# Changes to a nanobody against a RelE/ParE family toxin

The target is a type II toxin-antitoxin system RelE/ParE family toxin from Alteromonadaceae.

Target sequence: MSKYKIIFALEAKQDLIEIQNYIYEDSQSLAIADNFVLDLFQTLTGSLPSFPFKHPVYKRNIRKFVFPEHTHYCAYFKVDEVQSQIIVLAITNTSQYTRYRDL

Starting nanobody, numbered sequentially along the chain: EVQLVESGGGLVQAGGSLGLSCSASGLKDGGSSAGWYRQAPGKQREFVARIFGGDMKLYADTVKGRFTISRDNAKNTVYLQMNSLKPEDTAVYYCSSYDDRTGFYWGQGTLVTVSS

Predicted starting complex, target first:
């Protein structure tokens, strides 16, 4: 039973827009870009709430989720057990420099 | 057959407000993703706003804080409330819907003209 509500931080929402723009520039298709971002969203909301602690700790209280069907992308999130929330902090390419590297 | 119909476009003075709606037919629950794009004459169609999930909303930087997207799944209708309109917002506004079962769809567009 899932008891966690998933919340996207403002920065993670901006990451999704950047990914949408990148996929659009690469594919020249708004449909492909829209589908890609929707797939990332549905994967996170379907995967994280059930077993958030199975995903490895990246740093401190931040965990890393690698997208199974898009392994070049990952999400960073934390679990607020007091409020029963999962907070998605970033969504980025797994090989890129992240703003959380020096936490 | 999926059909998207926009309404609510028109002429409005700068600083004014306008509400757009997009009615969908042929989608069982309004699709998994719905959004608004716009196209000014001679320009590429650009992203304005998107809603998916319960209340996950994304906005282009140029409209953030002024526009609000919302959805009524019972009516299969997506709304775009536009406040503090600027002449730069003049465009044909298109709604879009995506569902992994049925694909990606556009409406025919509704013209919004913002006068100085």
């Amino acid at each position: 039973m899932s008891k966690y509500k998933i919340i996207f931080a403002l920065e993670a929402k901006q990451d999704l827009i950047e990914i949408q723009n990148y996929i659009y520039e690469d594919s020249q298709s708004l449909a492909i870009a829209d589908n890609f971002v929707l797939d990332l969203f549905q994967t996170l909301t379907g995967s994280l709430p059930s077993f958030p602690f199975k995903h490895p700790v990246y740093k401190r209280n931040i965990r890393k989720f690698v997208f199974p069907e898009h392994t070049h992308y990952c999400a960073y999130f934390k679990v607020d057990e007091v409020q029963s929330q999962i907070i998605v902090l970033a969504i980025t390419n797994t090989s890129q420099y992240t703003r959380y590297r020096d936490l | 057959e999926v059909q998207l119909v926009e309404s609510g476009g028109g002429l409005v003075q700068a600083g004014g407000s306008l509400g757009l709606s997009c009615s969908a037919s042929g989608l069982k629950d309004g699709g998994s993703s719905a959004g608004w794009y716009r196209q000014a004459p001679g320009k590429q169609r650009e992203f304005v706003a998107r809603i998916f999930g319960g209340d996950m909303k994304l906005y282009a930087d140029t409209v953030k804080g002024r526009f609000t997207i919302s959805r009524d799944n019972a009516k299969n209708t997506v709304y775009l409330q536009m406040n503090s309109l600027k002449p730069e917002d003049t465009a044909v506004y298109y709604c879009s819907s995506y569902d992994d079962r049925t694909g990606f769809y556009w409406g025919q567009g509704t013209l919004v003209t913002v006068s100085s």

All structures and binding outcomes here are computed predictions, and none is measured in an assay.

## Design 1: F52->N

Binder F52, in CDR2, rests against target V37, L38 and F41. The predicted verdict on F52->N is a severely impaired binder.

The model finds no reliable placement on the target. A small, polar amide probably cannot replace an aromatic ring on this hydrophobic patch. The starting design remains the incumbent.

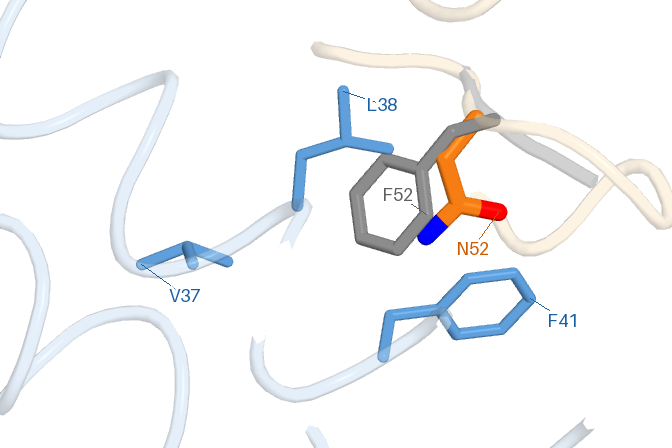
F52->N is overlaid on the earlier pose by target V37, L38 and F41, with the old side chain gray, the new one orange and target residues blue. In every panel, a dashed line is a polar contact in that particular model; only those that persist from model to model count as bonds in the text.

## Design 2: Y98->L

Binder Y98, in CDR3, hydrogen-bonds to target N35 and lies against N35 and L38. The predicted affinity with Y98->L exceeds that of the incumbent.

Leucine gives up the hydrogen bond but keeps both packing partners and adds target D34. Elsewhere, binder K64 gains a hydrogen bond to target Q14. A compact nonpolar side chain may fit this helix face better than a long ring. The change is kept.

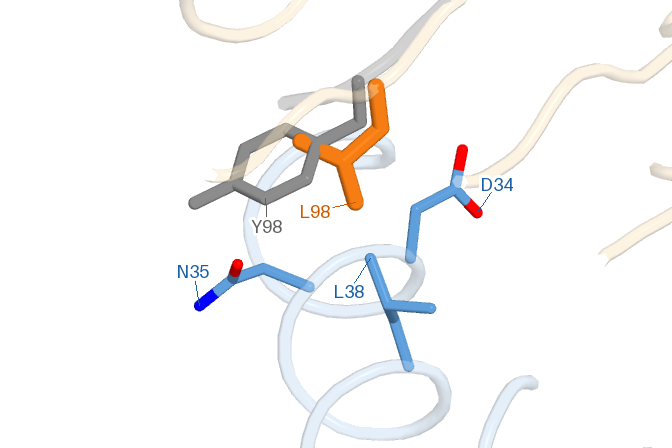
Y98->L is shown with target D34, N35 and L38.

## Design 3: S33->L

Binder S33, in CDR1, sits against target L38. There is reason to expect that S33->L makes binding much weaker.

No dependable pose emerges. Although leucine is a natural partner for another leucine, there may be room here only for something small. Serine stays.

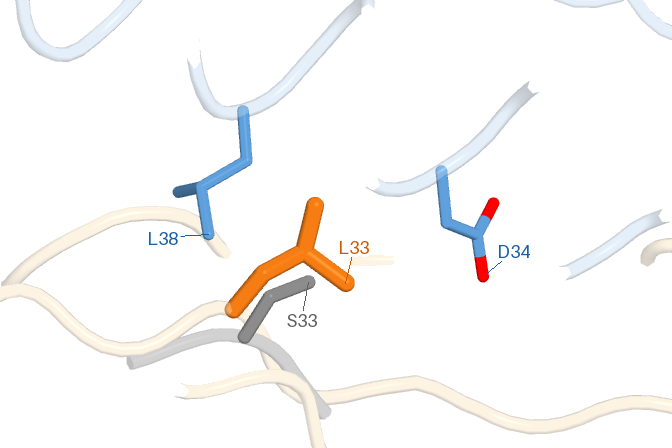
S33->L is shown with target D34 and L38.

## Design 4: T102->G

Binder T102, in CDR3, makes no persistent contact with the target. The model estimates that T102->G boosts binding.

The backbone of G102 now hydrogen-bonds to target N35, and binder F104 gains contact with target L30. Glycine permits backbone angles that a branched threonine resists, which may let the loop settle against the helix. This design becomes the incumbent.

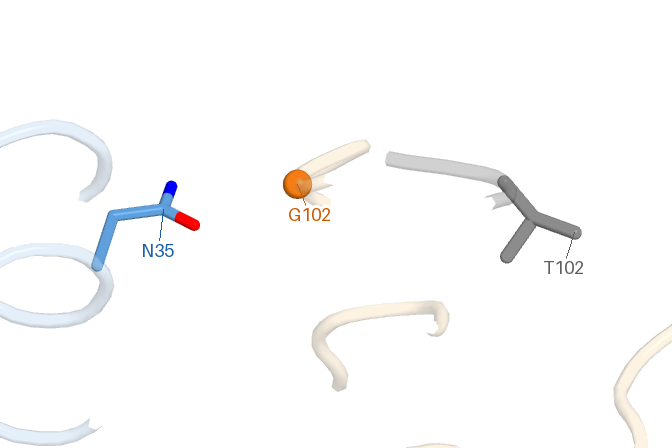
T102->G is shown by target N35, with the old binder overlaid on the new pose.

## Design 5: S33->L

With G102 now in place, binder S33 still lies against target L38. On this background, S33->L is predicted to bind the target more loosely.

Leucine retains the L38 contact, but binder R50 no longer packs against target D34. The extra bulk seems to disturb a neighbor without gaining a partner. The change is dropped.

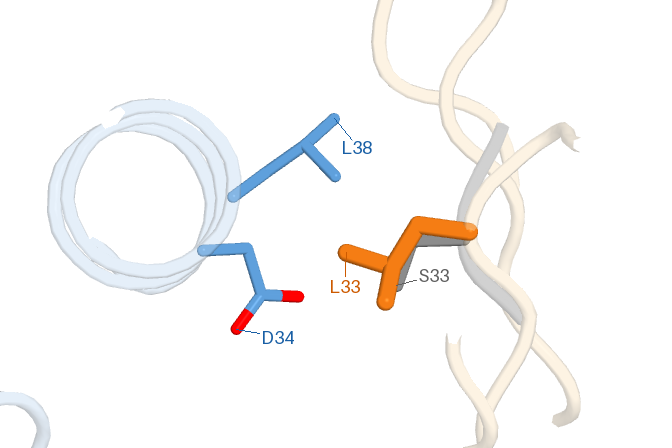
S33->L is shown beside target D34 and L38.

## Design 6: F52->G and S96->R

Binder F52 covers target L38 and F41, while binder S96, in CDR3, only grazes target D34. Together, F52->G and S96->R appear to impair predicted binding severely.

The complex cannot be placed with confidence. Glycine removes the ring and arginine may crowd the interface, but their effects cannot be separated here. Neither is kept.

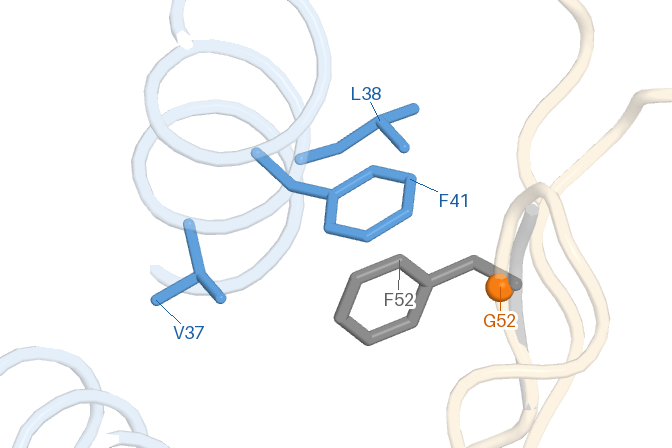
F52->G is overlaid on the earlier pose by target V37, L38 and F41.

## Design 7: F52->N

In the incumbent, binder F52 contacts target L38 and F41. For F52->N, the computed verdict is a greatly impaired binder.

As in design 1, there is no trustworthy pose. The two CDR3 changes evidently do not make up for losing this hydrophobic contact. Phenylalanine stays.

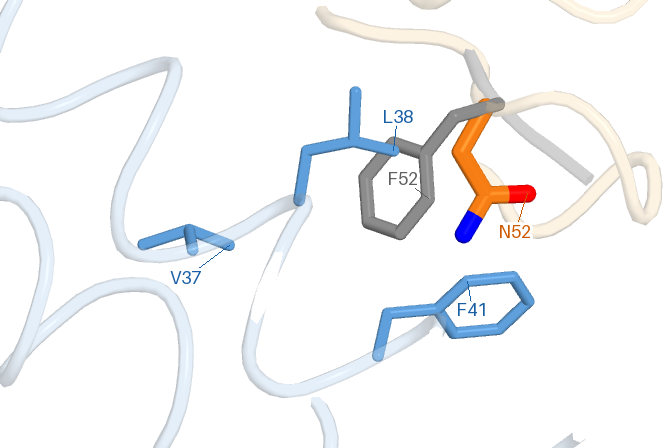
F52->N is superposed on the earlier pose near target V37, L38 and F41.

## Design 8: S96->K

Binder S96 lies just within reach of target D34. The modelled affinity with S96->K trails far behind that of the incumbent.

Lysine forms a salt bridge with D34, but the pose shifts. Binder F47 loses target Q20, and binder F104 loses target L30 and D34. Accommodating the long side chain probably costs more packing than the charge pair repays. The incumbent stands.

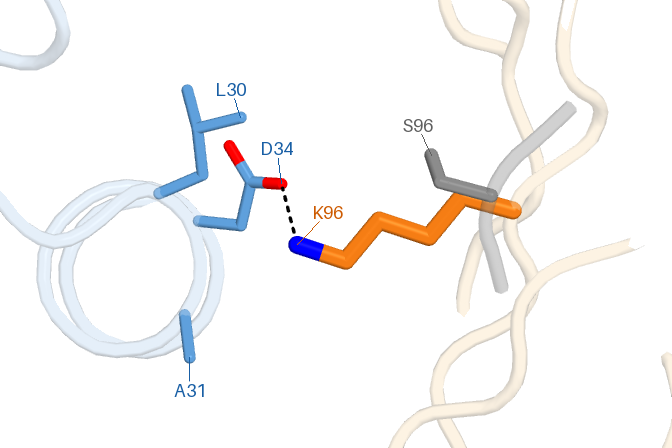
S96->K is shown with target L30, A31 and D34.

## Design 9: L58->Q

Binder L58, in CDR2, nestles against target K13 and I17. L58->Q is expected to make binding far weaker.

The model settles on no convincing arrangement. Isoleucine and the hydrocarbon stem of lysine offer a greasy surface, which likely suits leucine better than a polar amide. Leucine stays.

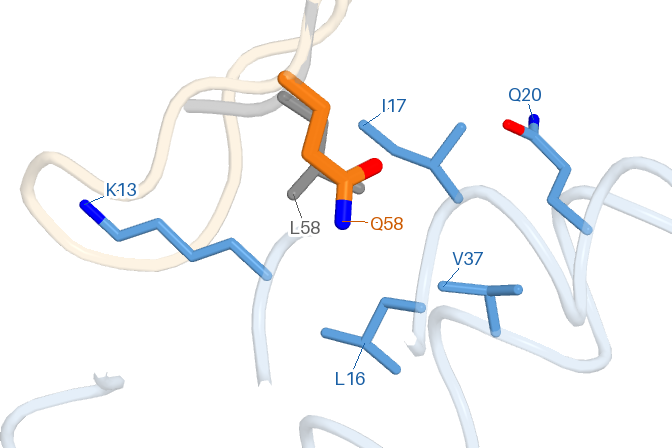
L58->Q is shown with target K13, L16, I17, Q20 and V37.

## Design 10: S32->G

Binder S32, in CDR1, brushes target L38 and Q42. By the model's estimate, S32->G diminishes binding.

Glycine holds no lasting target contact. Even the light touch of serine may help, or glycine may leave the loop too flexible. The change is discarded.

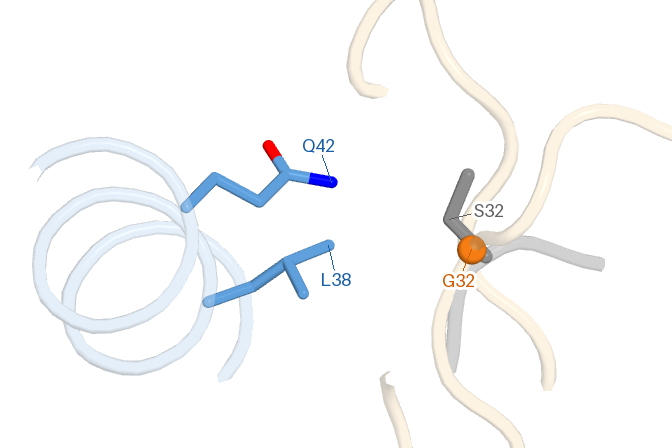
S32->G is shown with target L38 and Q42.

## Design 11: F52->G and L98->N

Binder F52 leans on target L38 and F41, and binder L98 on target D34, N35 and L38. With F52->G and L98->N, the nanobody is predicted to bind much more loosely.

No reliable pose is found. Both changes take nonpolar cover from L38, a plausible cause, though neither is tested alone. The incumbent is unchanged.

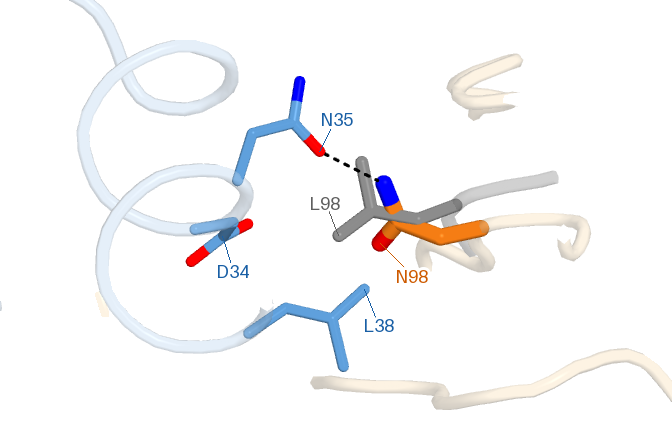
L98->N is shown with target D34, N35 and L38.

## Design 12: G53->D

Binder G53, in CDR2, makes only glancing contact with target F41. G53->D appears to improve predicted binding.

Aspartate also just skims F41, so its own contacts do not explain the result. Elsewhere, binder S32 packs against target L38, binder F47 against target I17 and binder F52 against target V37, while binder R45 loses target L30. Replacing glycine may steady CDR2 and seat its neighbors better. The change is carried forward.

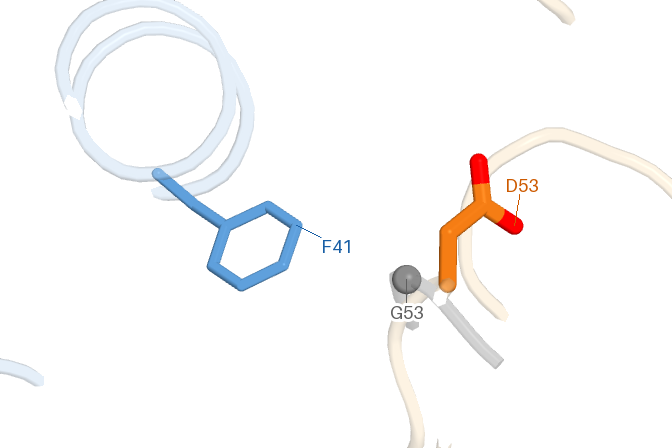
G53->D is shown with target F41.

## Design 13: S33->L

In the incumbent carrying D53, binder S33 only lightly touches target L38. The predicted verdict on S33->L is a badly impaired binder.

Leucine finds no stable partner. Binder S32 loses L38, and binder R50 loses its hydrogen bonds to target Q20 and the backbone of target D34. On all three backgrounds, bulk here seems to unsettle the surrounding interface. Serine is retained.

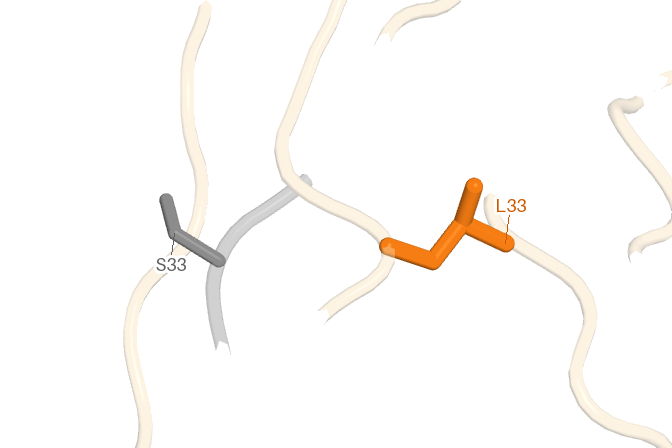
S33->L is shown with the old binder overlaid on the new pose and no target residue near enough to draw.

## Design 14: G102->H

The backbone of binder G102 hydrogen-bonds to target N35. The computed affinity with G102->H falls below that of the incumbent.

The hydrogen bond disappears, and histidine makes no regular contact in its place. Like the original threonine, it may disfavor the loop shape that reaches N35. Glycine stays.

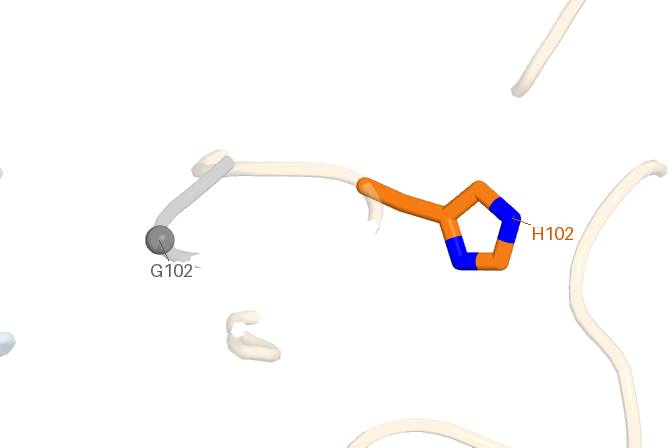
G102->H is shown with the old binder overlaid on the new pose and no target residue within drawing range.

## Design 15: G102->N

Binder G102 still supplies the backbone hydrogen bond to target N35. There is reason to expect weaker binding from G102->N.

Asparagine also loses the bond and stays clear of the target. It often substitutes for glycine in turns, so the result suggests that this spot needs the absence of a side chain. The change is dropped.

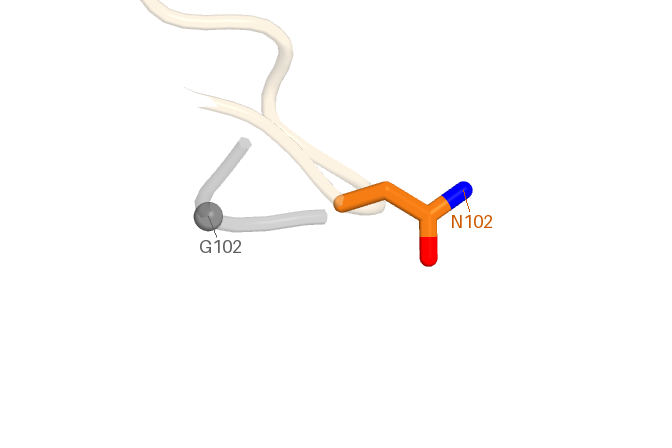
G102->N is shown with the old binder superposed on the new pose and no target residue close enough to draw.

## Design 16: Y59->L

Binder Y59, in CDR2, has marginal contact with target I17. The model estimates that Y59->L leaves binding about the same.

Leucine is equally marginal, although binder L58 picks up target L16. This side chain probably lies too far toward the edge to matter much. The incumbent keeps Y59.

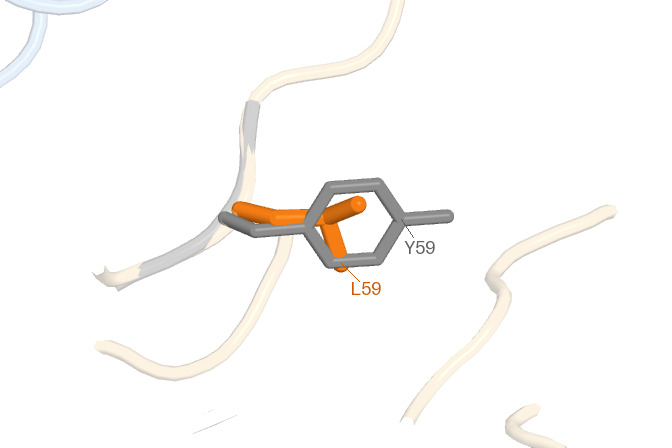
Y59->L is shown with no target residue near enough to draw.

## Design 17: L58->P and G102->K

Binder L58 sits against target K13 and I17, and the backbone of binder G102 bonds to target N35. With L58->P and G102->K, predicted binding is far looser.

The pose is uncertain. Proline may distort the backbone and cover less surface, while lysine replaces a glycine that seems to shape CDR3. Either could be responsible, and neither is kept.

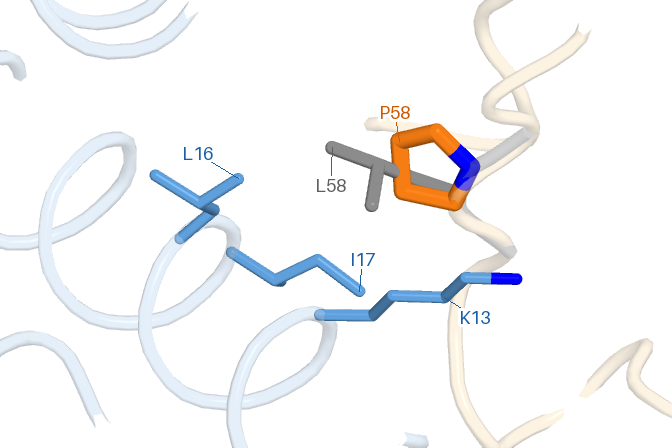
L58->P is overlaid on the earlier pose by target K13, L16 and I17.

## Design 18: K57->T and F104->Y

Binder K57, in CDR2, grazes target K13. Binder F104, in CDR3, lies across target L30, A31 and D34. Together, K57->T and F104->Y appear to improve modelled binding.

The backbone of T57 hydrogen-bonds to K13, and binder L58 gains target L16. Y104 keeps all three ring contacts and adds a hydrogen bond to D34. Removing a positive charge near K13 may help, as may offering a hydroxyl to aspartate, but the credit cannot be divided. Both changes are kept.

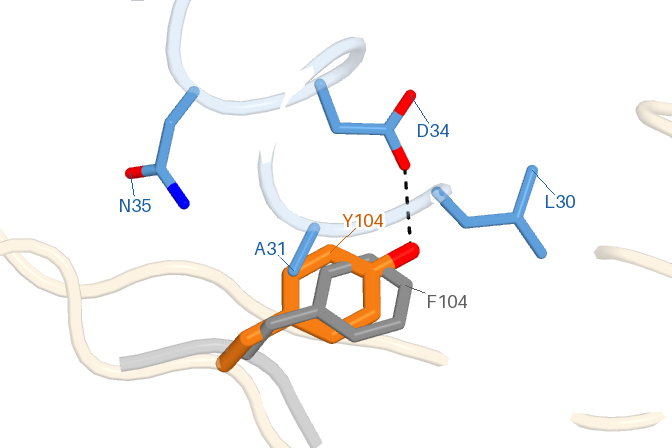
F104->Y is shown with target L30, A31, D34 and N35.

## The resulting nanobody

Design 18 is the best overall, carrying G53->D, K57->T, Y98->L, T102->G and F104->Y. It is predicted to bind far better than the starting design, and its interface is modelled with confidence.

Final sequence: EVQLVESGGGLVQAGGSLGLSCSASGLKDGGSSAGWYRQAPGKQREFVARIFDGDMTLYADTVKGRFTISRDNAKNTVYLQMNSLKPEDTAVYYCSSLDDRGGYYWGQGTLVTVSS

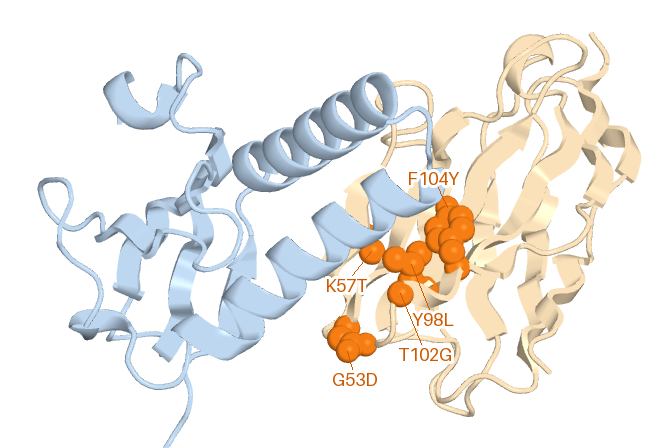
The whole final complex is shown with the target pale blue, the binder pale orange and the changed side chains as orange spheres.

## What this target wants from a binder

The predictions favor nonpolar cover over a largely helical face. Binder F52 supplies a ring for target V37, L38 and F41, and L98 covers L38 along with D34 and N35. Binder L58 provides an aliphatic partner for target K13, L16 and I17. Binder M56 meets target F8, K13 and F41, while the framework aromatics reach target I17 (F47) and L30 (Y37 and W106), although these four binder positions are never varied.

Target D34 is the polar center, with a salt bridge from binder R50 and hydrogen bonds from Y37 and Y104. The favored design also has threonine at binder 57, bonding to target K13 through its backbone, and aspartate at 53, whose benefit looks indirect. Small residues suit binder 32, 33 and 96, all serine. Glycine is preferred at 102, though its backbone bond to target N35 is not among the final design's steady contacts.

The predictions argue against polar replacements at binder 52 and 58, bulk at 33, glycine at 32 and any of the side chains tried at 102. They also disfavor a long positive side chain at 96, where a new salt bridge comes at the expense of existing packing.